Notes on a minibinder for a cyanobacterial phosphatase-like domain

The target was the phosphatase-like domain of a beta-lactamase hydrolase-like protein from Cyanobacteriota, possibly one domain of a longer chain.

Target sequence: MFKNITENLAVGSITDVETLTEIQEKGYKTLIDLCPLAEGNKLDEATMKNLGFDYVSIPVSMQTLNQQTLNSFITAVKESSQPIYTRCASGLRASVFTLITLAMQEHWTEEKYQREFNTLGLQHKPNCPLADFAHTCLTE

Starting binder, 84 residues: HPERREERGSSRYYRRRMIRRLRRRKRALYRELEELQAKLMEFEQGDNWREDDPEYRQIYAYIRELNAQIALIVELIQALRALQ

In silico complex, binder last:
Amino acid sequence: MFKNITENLAVGSITDVETLTEIQEKGYKTLIDLCPLAEGNKLDEATMKNLGFDYVSIPVSMQTLNQQTLNSFITAVKESSQPIYTRCASGLRASVFTLITLAMQEHWTEEKYQREFNTLGLQHKPNCPLADFAHTCLTE
Amino acid sequence: HPERREERGSSRYYRRRMIRRLRRRKRALYRELEELQAKLMEFEQGDNWREDDPEYRQIYAYIRELNAQIALIVELIQALRALQ
């Protein structure tokens, strides 16, 4: 999965070097990887740097699904060279974190967050931890 | 140079035919990868999302296998193109 959210922010689930090379050739400068090492789908930092990315690791799991991790992500988006590609295993964590960041920066209502999330072809299901996290972030 | 053109043409034809077959296989592997990533998304939407879950870990193992096969196909295509 590779989906533009803005001209400078894309999200997805790309794991293969061939497709990552194409993303870099499109001009993406920073790759933010949300996969924890223990998950087994984290990209190799040296490989990503050799492709030409600035590589940033911000592991997101059930144990790190919290405000401190989100703050690290918001800082990385603000300070990293754009355009930025944010990826995880399925693209769901990347989409949620990126949309929360935009919602906070642009002062979106939770209803607008949900519309943008649905525009990506995604739907939050009942009892989804990431949906609960997004709701908490956008109402508190 | 007729002999060079004829020899290159024949070799180029077989290399291009092999490249088409490898690209077809690569596309099939990418479709399987997308299906596995959709299963991960369904798992991550559940209230039992844990990185140590055996089913969750098994899906990652399949993804790693698919990525290894894709990487091999990419190398084979590159080698065939380098012979041109």

The site on the target combined helix residues (V17, E18, T19, A38, E39, L92, R93, P129, L130) with loops around D16, G40, S61, S90 and K125. It was chemically mixed: acidic at D16, E18 and E39, basic at R93 and K125, with greasy patches near L92 and P129. The binder met it with two helices and the loop between them. No binding was measured for any design here; every structure and every effect is a computed prediction.

Each candidate was compared with the working design, meaning the best one so far.

1. The first candidate carried L33->Y + Y56->F. In the binder's first helix, L33 only grazed the target's T15. In the second helix, Y56 hydrogen-bonded to E39 of the target and lay against it. The modelled interaction got weaker, and the starting design stayed in place. Y33 did gain hydrogen bonds to T15, side chain and backbone, while F56 still lay against E39 but had lost its hydrogen bond. Phenylalanine has no hydroxyl, which may have cost something, though the pair cannot be separated.

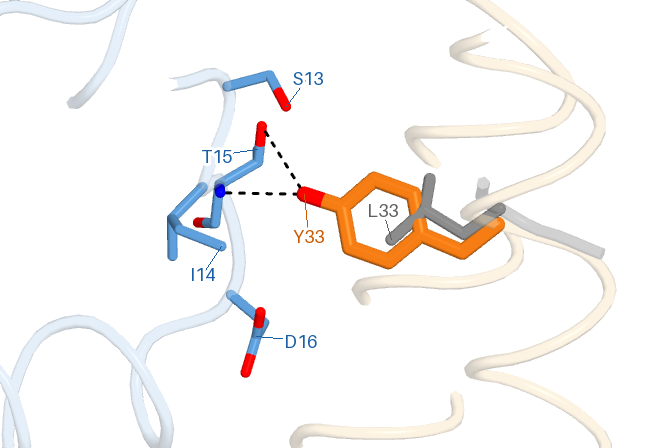
Close-up of L33->Y near target residues S13, I14, T15 and D16, with the old side chain gray, the new one orange and the target blue. Dashes in these pictures mark polar contacts in a single prediction; the text follows the consensus of the predictions, so the two can differ.

2. The next change was Y30->R, in the first helix. Y30 hydrogen-bonded to D16 and E18 of the target and rested on D16. With arginine there, the modelled interaction got stronger, and the change was kept. R30 formed salt bridges with both D16 and E18 and a hydrogen bond to T19. A positive charge probably suits this acidic corner better than a neutral tyrosine.

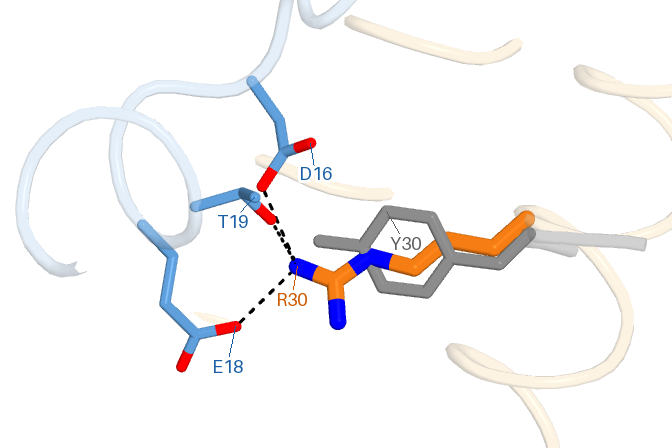
Close-up of Y30->R near target residues D16, E18 and T19.

3. E6->A + Q45->M were tried together, both in the first helix. E6 had no lasting contact with the target; Q45 lay against L92, K125 and C128. The modelled interaction got weaker, so the working design was unchanged. M45 still touched L92 and K125 but no longer C128. Losing a polar side chain at 45 may have hurt, but E6->A was not tested separately.

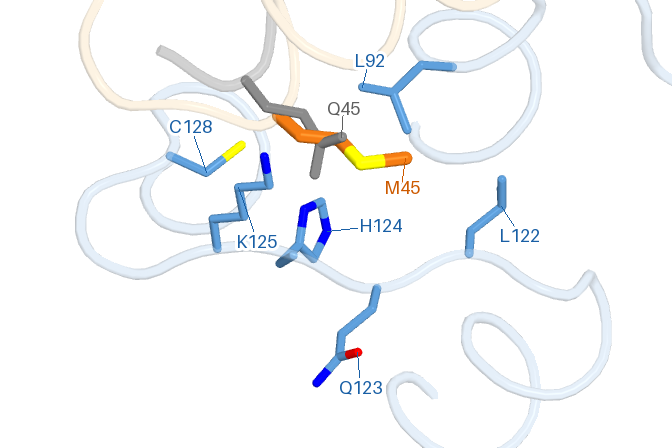
Close-up of Q45->M near target residues L92, L122, Q123, H124, K125 and C128.

4. The candidate with E42->T altered a first-helix glutamate that sat near the target's K125 with only light contact. On its own, this change made the modelled interaction weaker, and it was dropped. T42 touched K125 just as lightly, and Q45 picked up a hydrogen bond to the backbone of Q123. The likeliest loss was the negative charge facing a lysine.

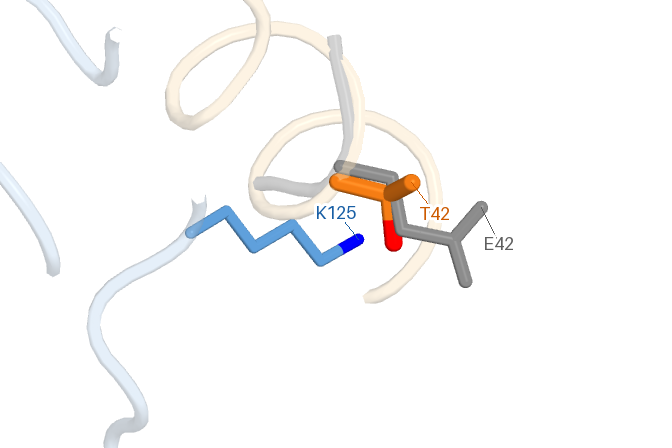
Close-up of E42->T near target residue K125.

5. Two first-helix changes came together in R30->M + E44->D. R30 held its salt bridges to D16 and E18 and its bond to T19; E44 hydrogen-bonded to S90 and formed a salt bridge with R93. The modelled interaction got much weaker, and neither change was kept. M30 merely lay against D16. D44 kept the S90 bond and touched L92, but its salt bridge to R93 was gone. Lost charge pairing is a reasonable explanation, though the share owed to each change is unknown.

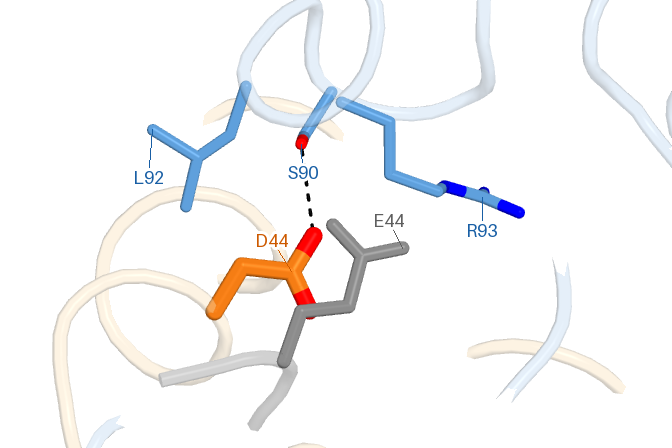
Close-up of E44->D near target residues S90, L92 and R93.

6. Position 42 came up again, this time as E42->D, which shortened the side chain near K125 but preserved its charge. The modelled interaction held about level, and glutamate stayed in the working design. D42 formed a salt bridge with K125, while N67 exchanged its hydrogen bond to T15 for simple contact. Keeping the negative charge may be why this change was tolerated.

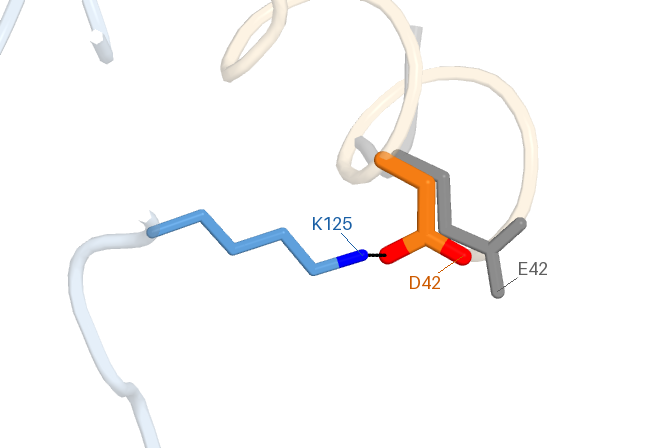
Close-up of E42->D near target residue K125.

7. L33->V + N67->T changed one residue in each helix. L33 grazed T15, and N67, in the second helix, hydrogen-bonded to it. The modelled interaction got stronger, and both changes were carried forward. V33 touched T15 as lightly as before. T67 kept the hydrogen bond and also lay against T15 and D16, while nearby I70 now reached D16. Threonine offers both a hydroxyl and a methyl group, which may suit this spot, but the two changes were never separated.

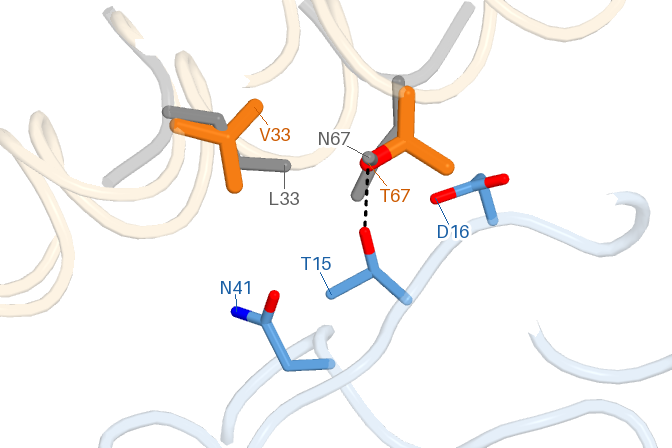
Close-up of N67->T and L33->V near target residues T15, D16 and N41.

8. In the loop between the helices, D47->A removed a charge from a residue that only brushed the target's N127 and P129. The modelled interaction was essentially unchanged, and D47 was retained. A47 brushed the same two residues, so the aspartate's charge seems to have contributed little.

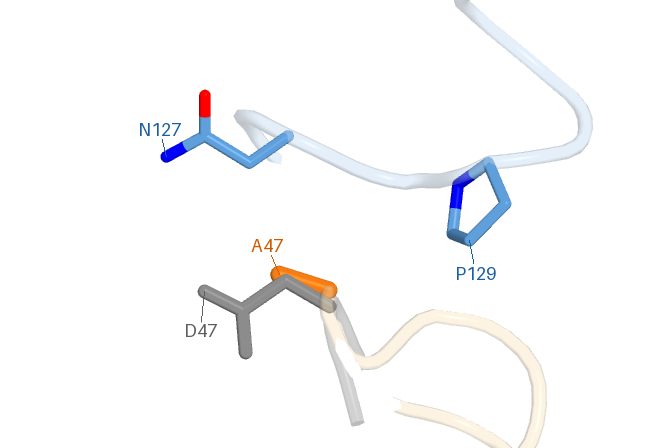
Close-up of D47->A near target residues N127 and P129.

9. Y14->E + L72->V altered one residue in each helix, neither with a lasting contact to the target. The modelled interaction stayed about the same, and the working design was not altered. The new residues made no lasting contact either, which fits positions lying outside the interface.

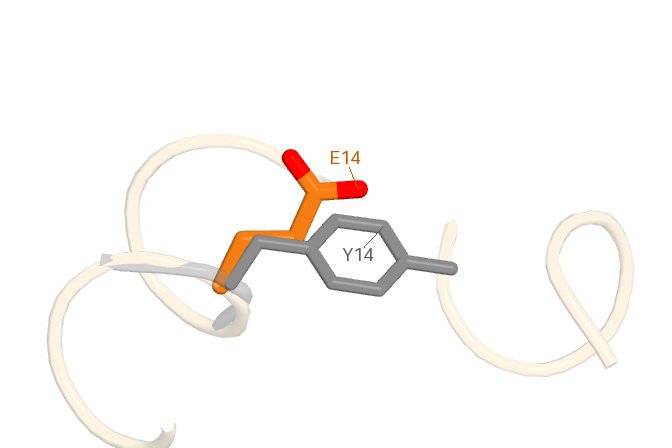
Close-up of Y14->E, where no target residue is close enough to be drawn.

10. R30->L put a greasy side chain where arginine held D16, E18 and T19. This single change made the modelled interaction much weaker, and R30 was kept. L30 only skimmed D16, T67 lost its hydrogen bond to T15, and I70 lost its contact with D16. Leucine is uncharged and cannot answer the two acids, the probable reason for the drop.

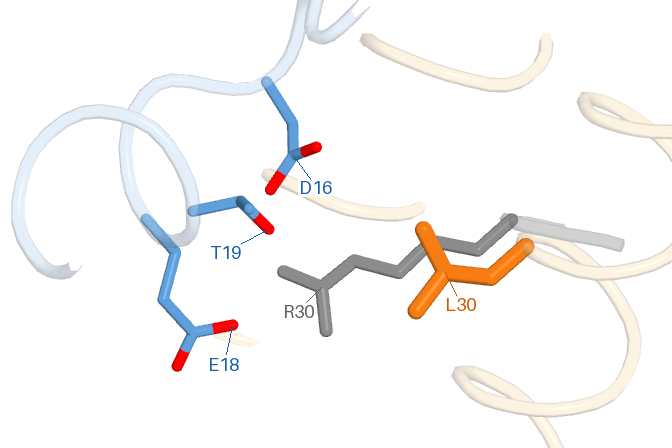
Close-up of R30->L near target residues D16, E18 and T19.

11. The candidate Q45->P + I63->V touched both helices. Q45 lay against L92, K125 and C128 and hydrogen-bonded to the backbone of K125; I63, in the second helix, lightly touched T15 and N41. The modelled interaction got much weaker, and both changes were dropped. The prediction no longer gave a trustworthy arrangement of the two proteins, so no new contacts can be described. Proline tends to disrupt a helix, which makes it the likelier cause, though this candidate alone cannot prove it.

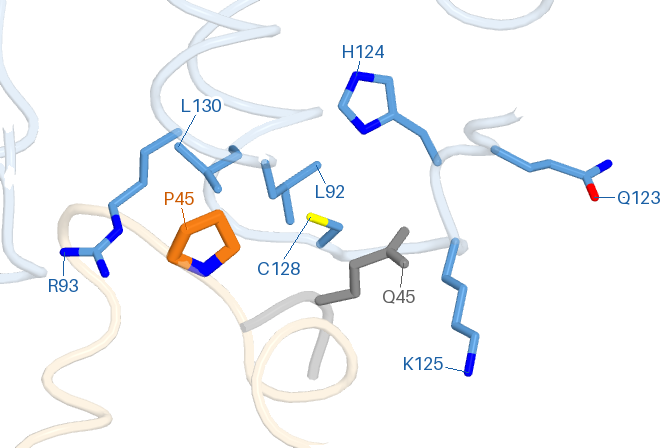
Close-up of Q45->P, laid onto the earlier design's pose, near target residues L92, R93, Q123, H124, K125, C128 and L130.

12. E44->K reversed the charge of a residue that hydrogen-bonded to S90 and formed a salt bridge with R93, while sitting close to the like-charged E39. The modelled interaction got much weaker, and E44 stayed. Again the prediction gave no reliable placement, so K44's contacts are unknown. Lysine would bring a positive charge towards R93, and repulsion there may have outweighed any attraction to E39.

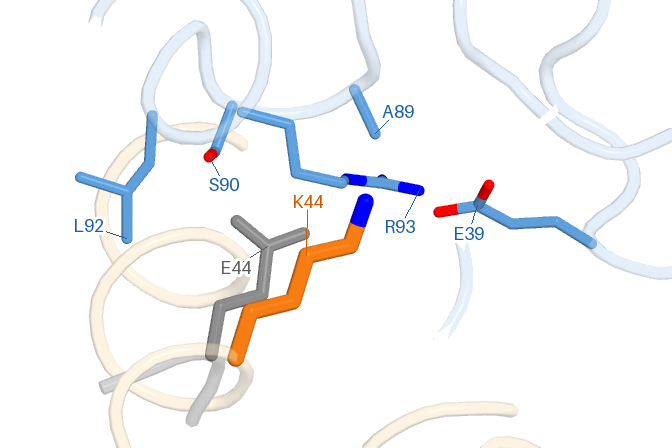
Close-up of E44->K, laid onto the earlier design's pose, near target residues E39, A89, S90, L92 and R93.

13. D47->K + I63->V paired a loop change with one in the second helix. D47 brushed N127 and P129; I63 lightly touched T15 and N41. The modelled interaction held about level, and neither change was adopted. Both new side chains kept the same light contacts. Since I63->V was tolerated here, Q45->P looks more likely to have caused the earlier collapse.

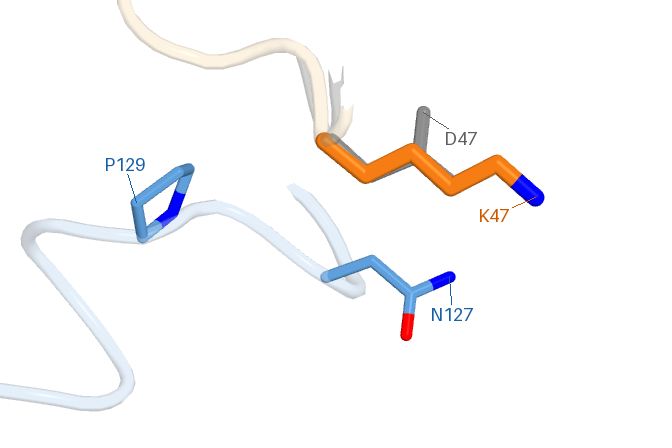
Close-up of D47->K near target residues N127 and P129.

14. W49->V replaced a large aromatic in the loop, one that lay against S61, M62 and R93 of the target. The modelled interaction was nearly unchanged, and W49 remained. V49 made no lasting contact, but L40 gained contact with S90 and Y60 a hydrogen bond to R93. Those gains may have offset the loss; the contacts do not settle it.

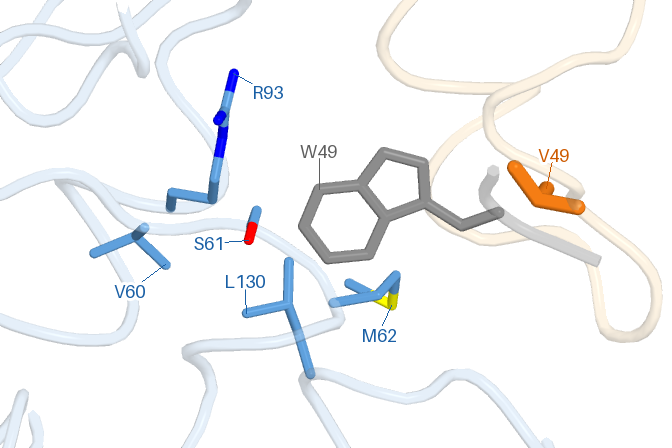
Close-up of W49->V near target residues V60, S61, M62, R93 and L130.

15. Y60->L + A71->D both fell in the second helix. Y60 lay against E39 and N41, while A71 had no lasting contact. The modelled interaction got stronger, and both changes joined the working design. L60 held the same two neighbours. D71 touched D16 and V17 and hydrogen-bonded to the backbone of V17, despite sitting near the like-charged D16. That new bond may have helped, but no candidate tested either change alone.

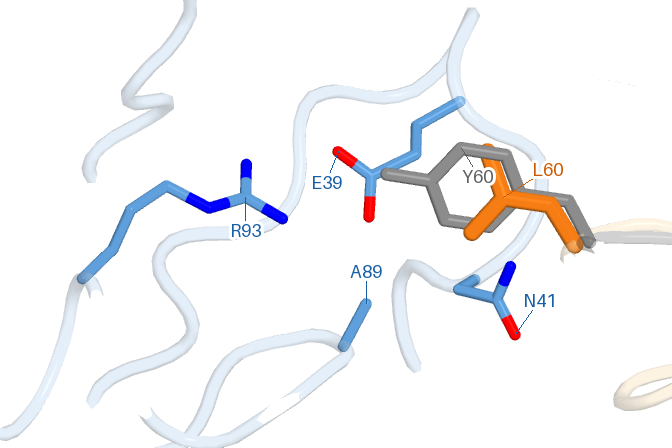
Close-up of Y60->L near target residues E39, N41, A89 and R93.

16. G46->E + D47->G rearranged two loop neighbours, both of which brushed N127 and P129. The modelled interaction stayed level, and the loop was left as it was. E46 and G47 touched the same residues just as lightly, consistent with a region that contributes little.

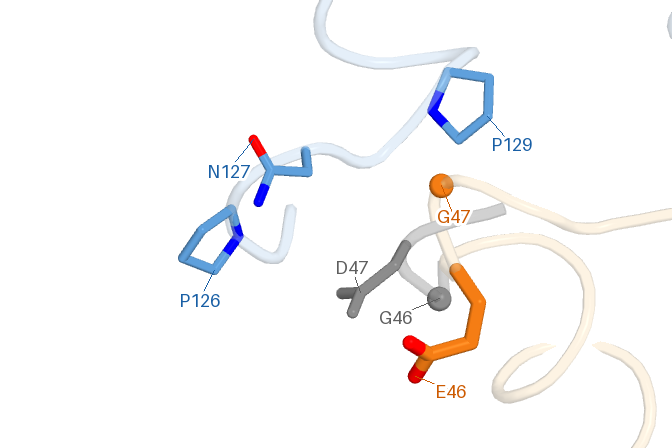
Close-up of G46->E and D47->G near target residues P126, N127 and P129.

17. R21->V removed a positive charge from a first-helix residue without lasting target contact. The modelled interaction did not shift noticeably, and R21 was kept. V21 made no contact either. Q45 lost its hydrogen bond to the backbone of Q123, with no clear effect on the outcome.

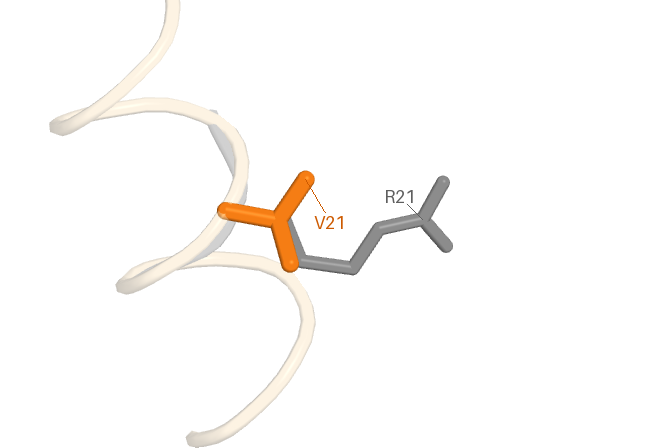
Close-up of R21->V, where no target residue is close enough to be drawn.

18. L36->A trimmed another first-helix residue that had no lasting contact with the target. The modelled interaction remained about the same, and L36 stayed. A36 was equally remote. Elsewhere, L40 gained S90 and W49 gained L130, while Q45 lost its bond to the backbone of Q123; these small shifts may have balanced out.

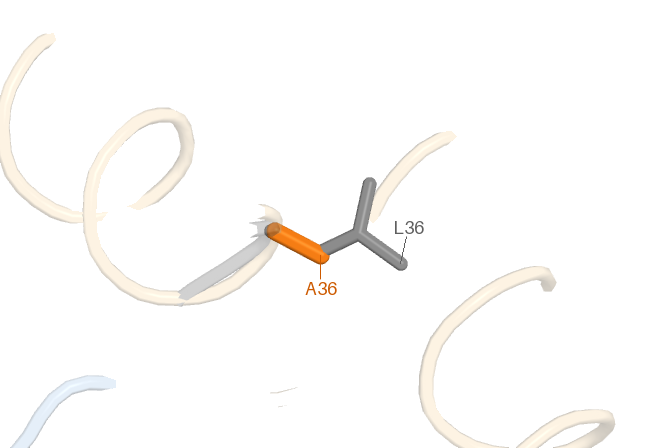
Close-up of L36->A, where no target residue is close enough to be drawn.

The best design overall was therefore the one reached with Y60->L + A71->D, which also carried Y30->R, L33->V and N67->T. Its modelled interaction was much stronger than the starting design's.

Best design: HPERREERGSSRYYRRRMIRRLRRRKRALRREVEELQAKLMEFEQGDNWREDDPEYRQILAYIRELTAQIDLIVELIQALRALQ

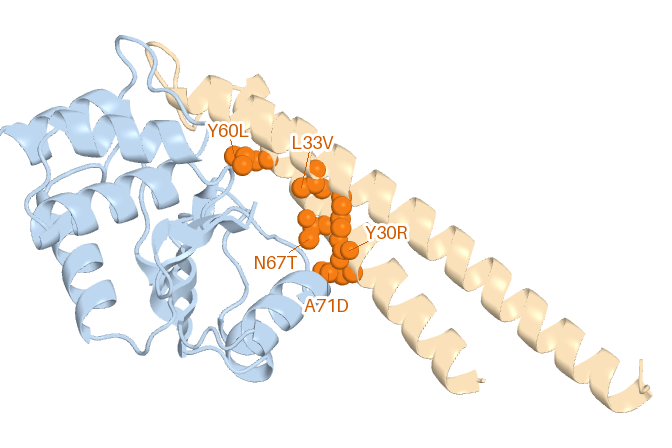
The whole final complex, with the target pale blue, the binder pale orange and the side chains that differ from the start shown as orange spheres.

What this target wants from a binder, as far as the predictions go, is charge matched to each part of the site. Position 30 favors arginine, facing D16 and E18: it outdid tyrosine, and leucine alone was much worse. Methionine also did badly there, though alongside E44->D. Position 44 favors glutamate, which reaches both S90 and R93; lysine alone was much worse, and aspartate remains unclear because it came with R30->M. Near K125, position 42 favors a negative charge, with aspartate about as good as glutamate and threonine weaker.

Position 45 appears to favor glutamine, placed among L92, K125 and C128. Methionine and proline both appeared in weaker candidates, each with a partner change, and proline within a helix is best avoided.

In the second helix, threonine at 67, beside T15 and D16, and aspartate at 71, bonding to the backbone of V17, belonged to improved candidates. So did valine at 33 and leucine at 60. Their separate contributions are unknown.

Other positions look freer. Position 47 accepted alanine, lysine or glycine, the last two alongside other changes, and W49 could become valine with little predicted cost. Changes at 21 and 36, far from the target, did little, so the predictions favor spending effort on the charged contacts first.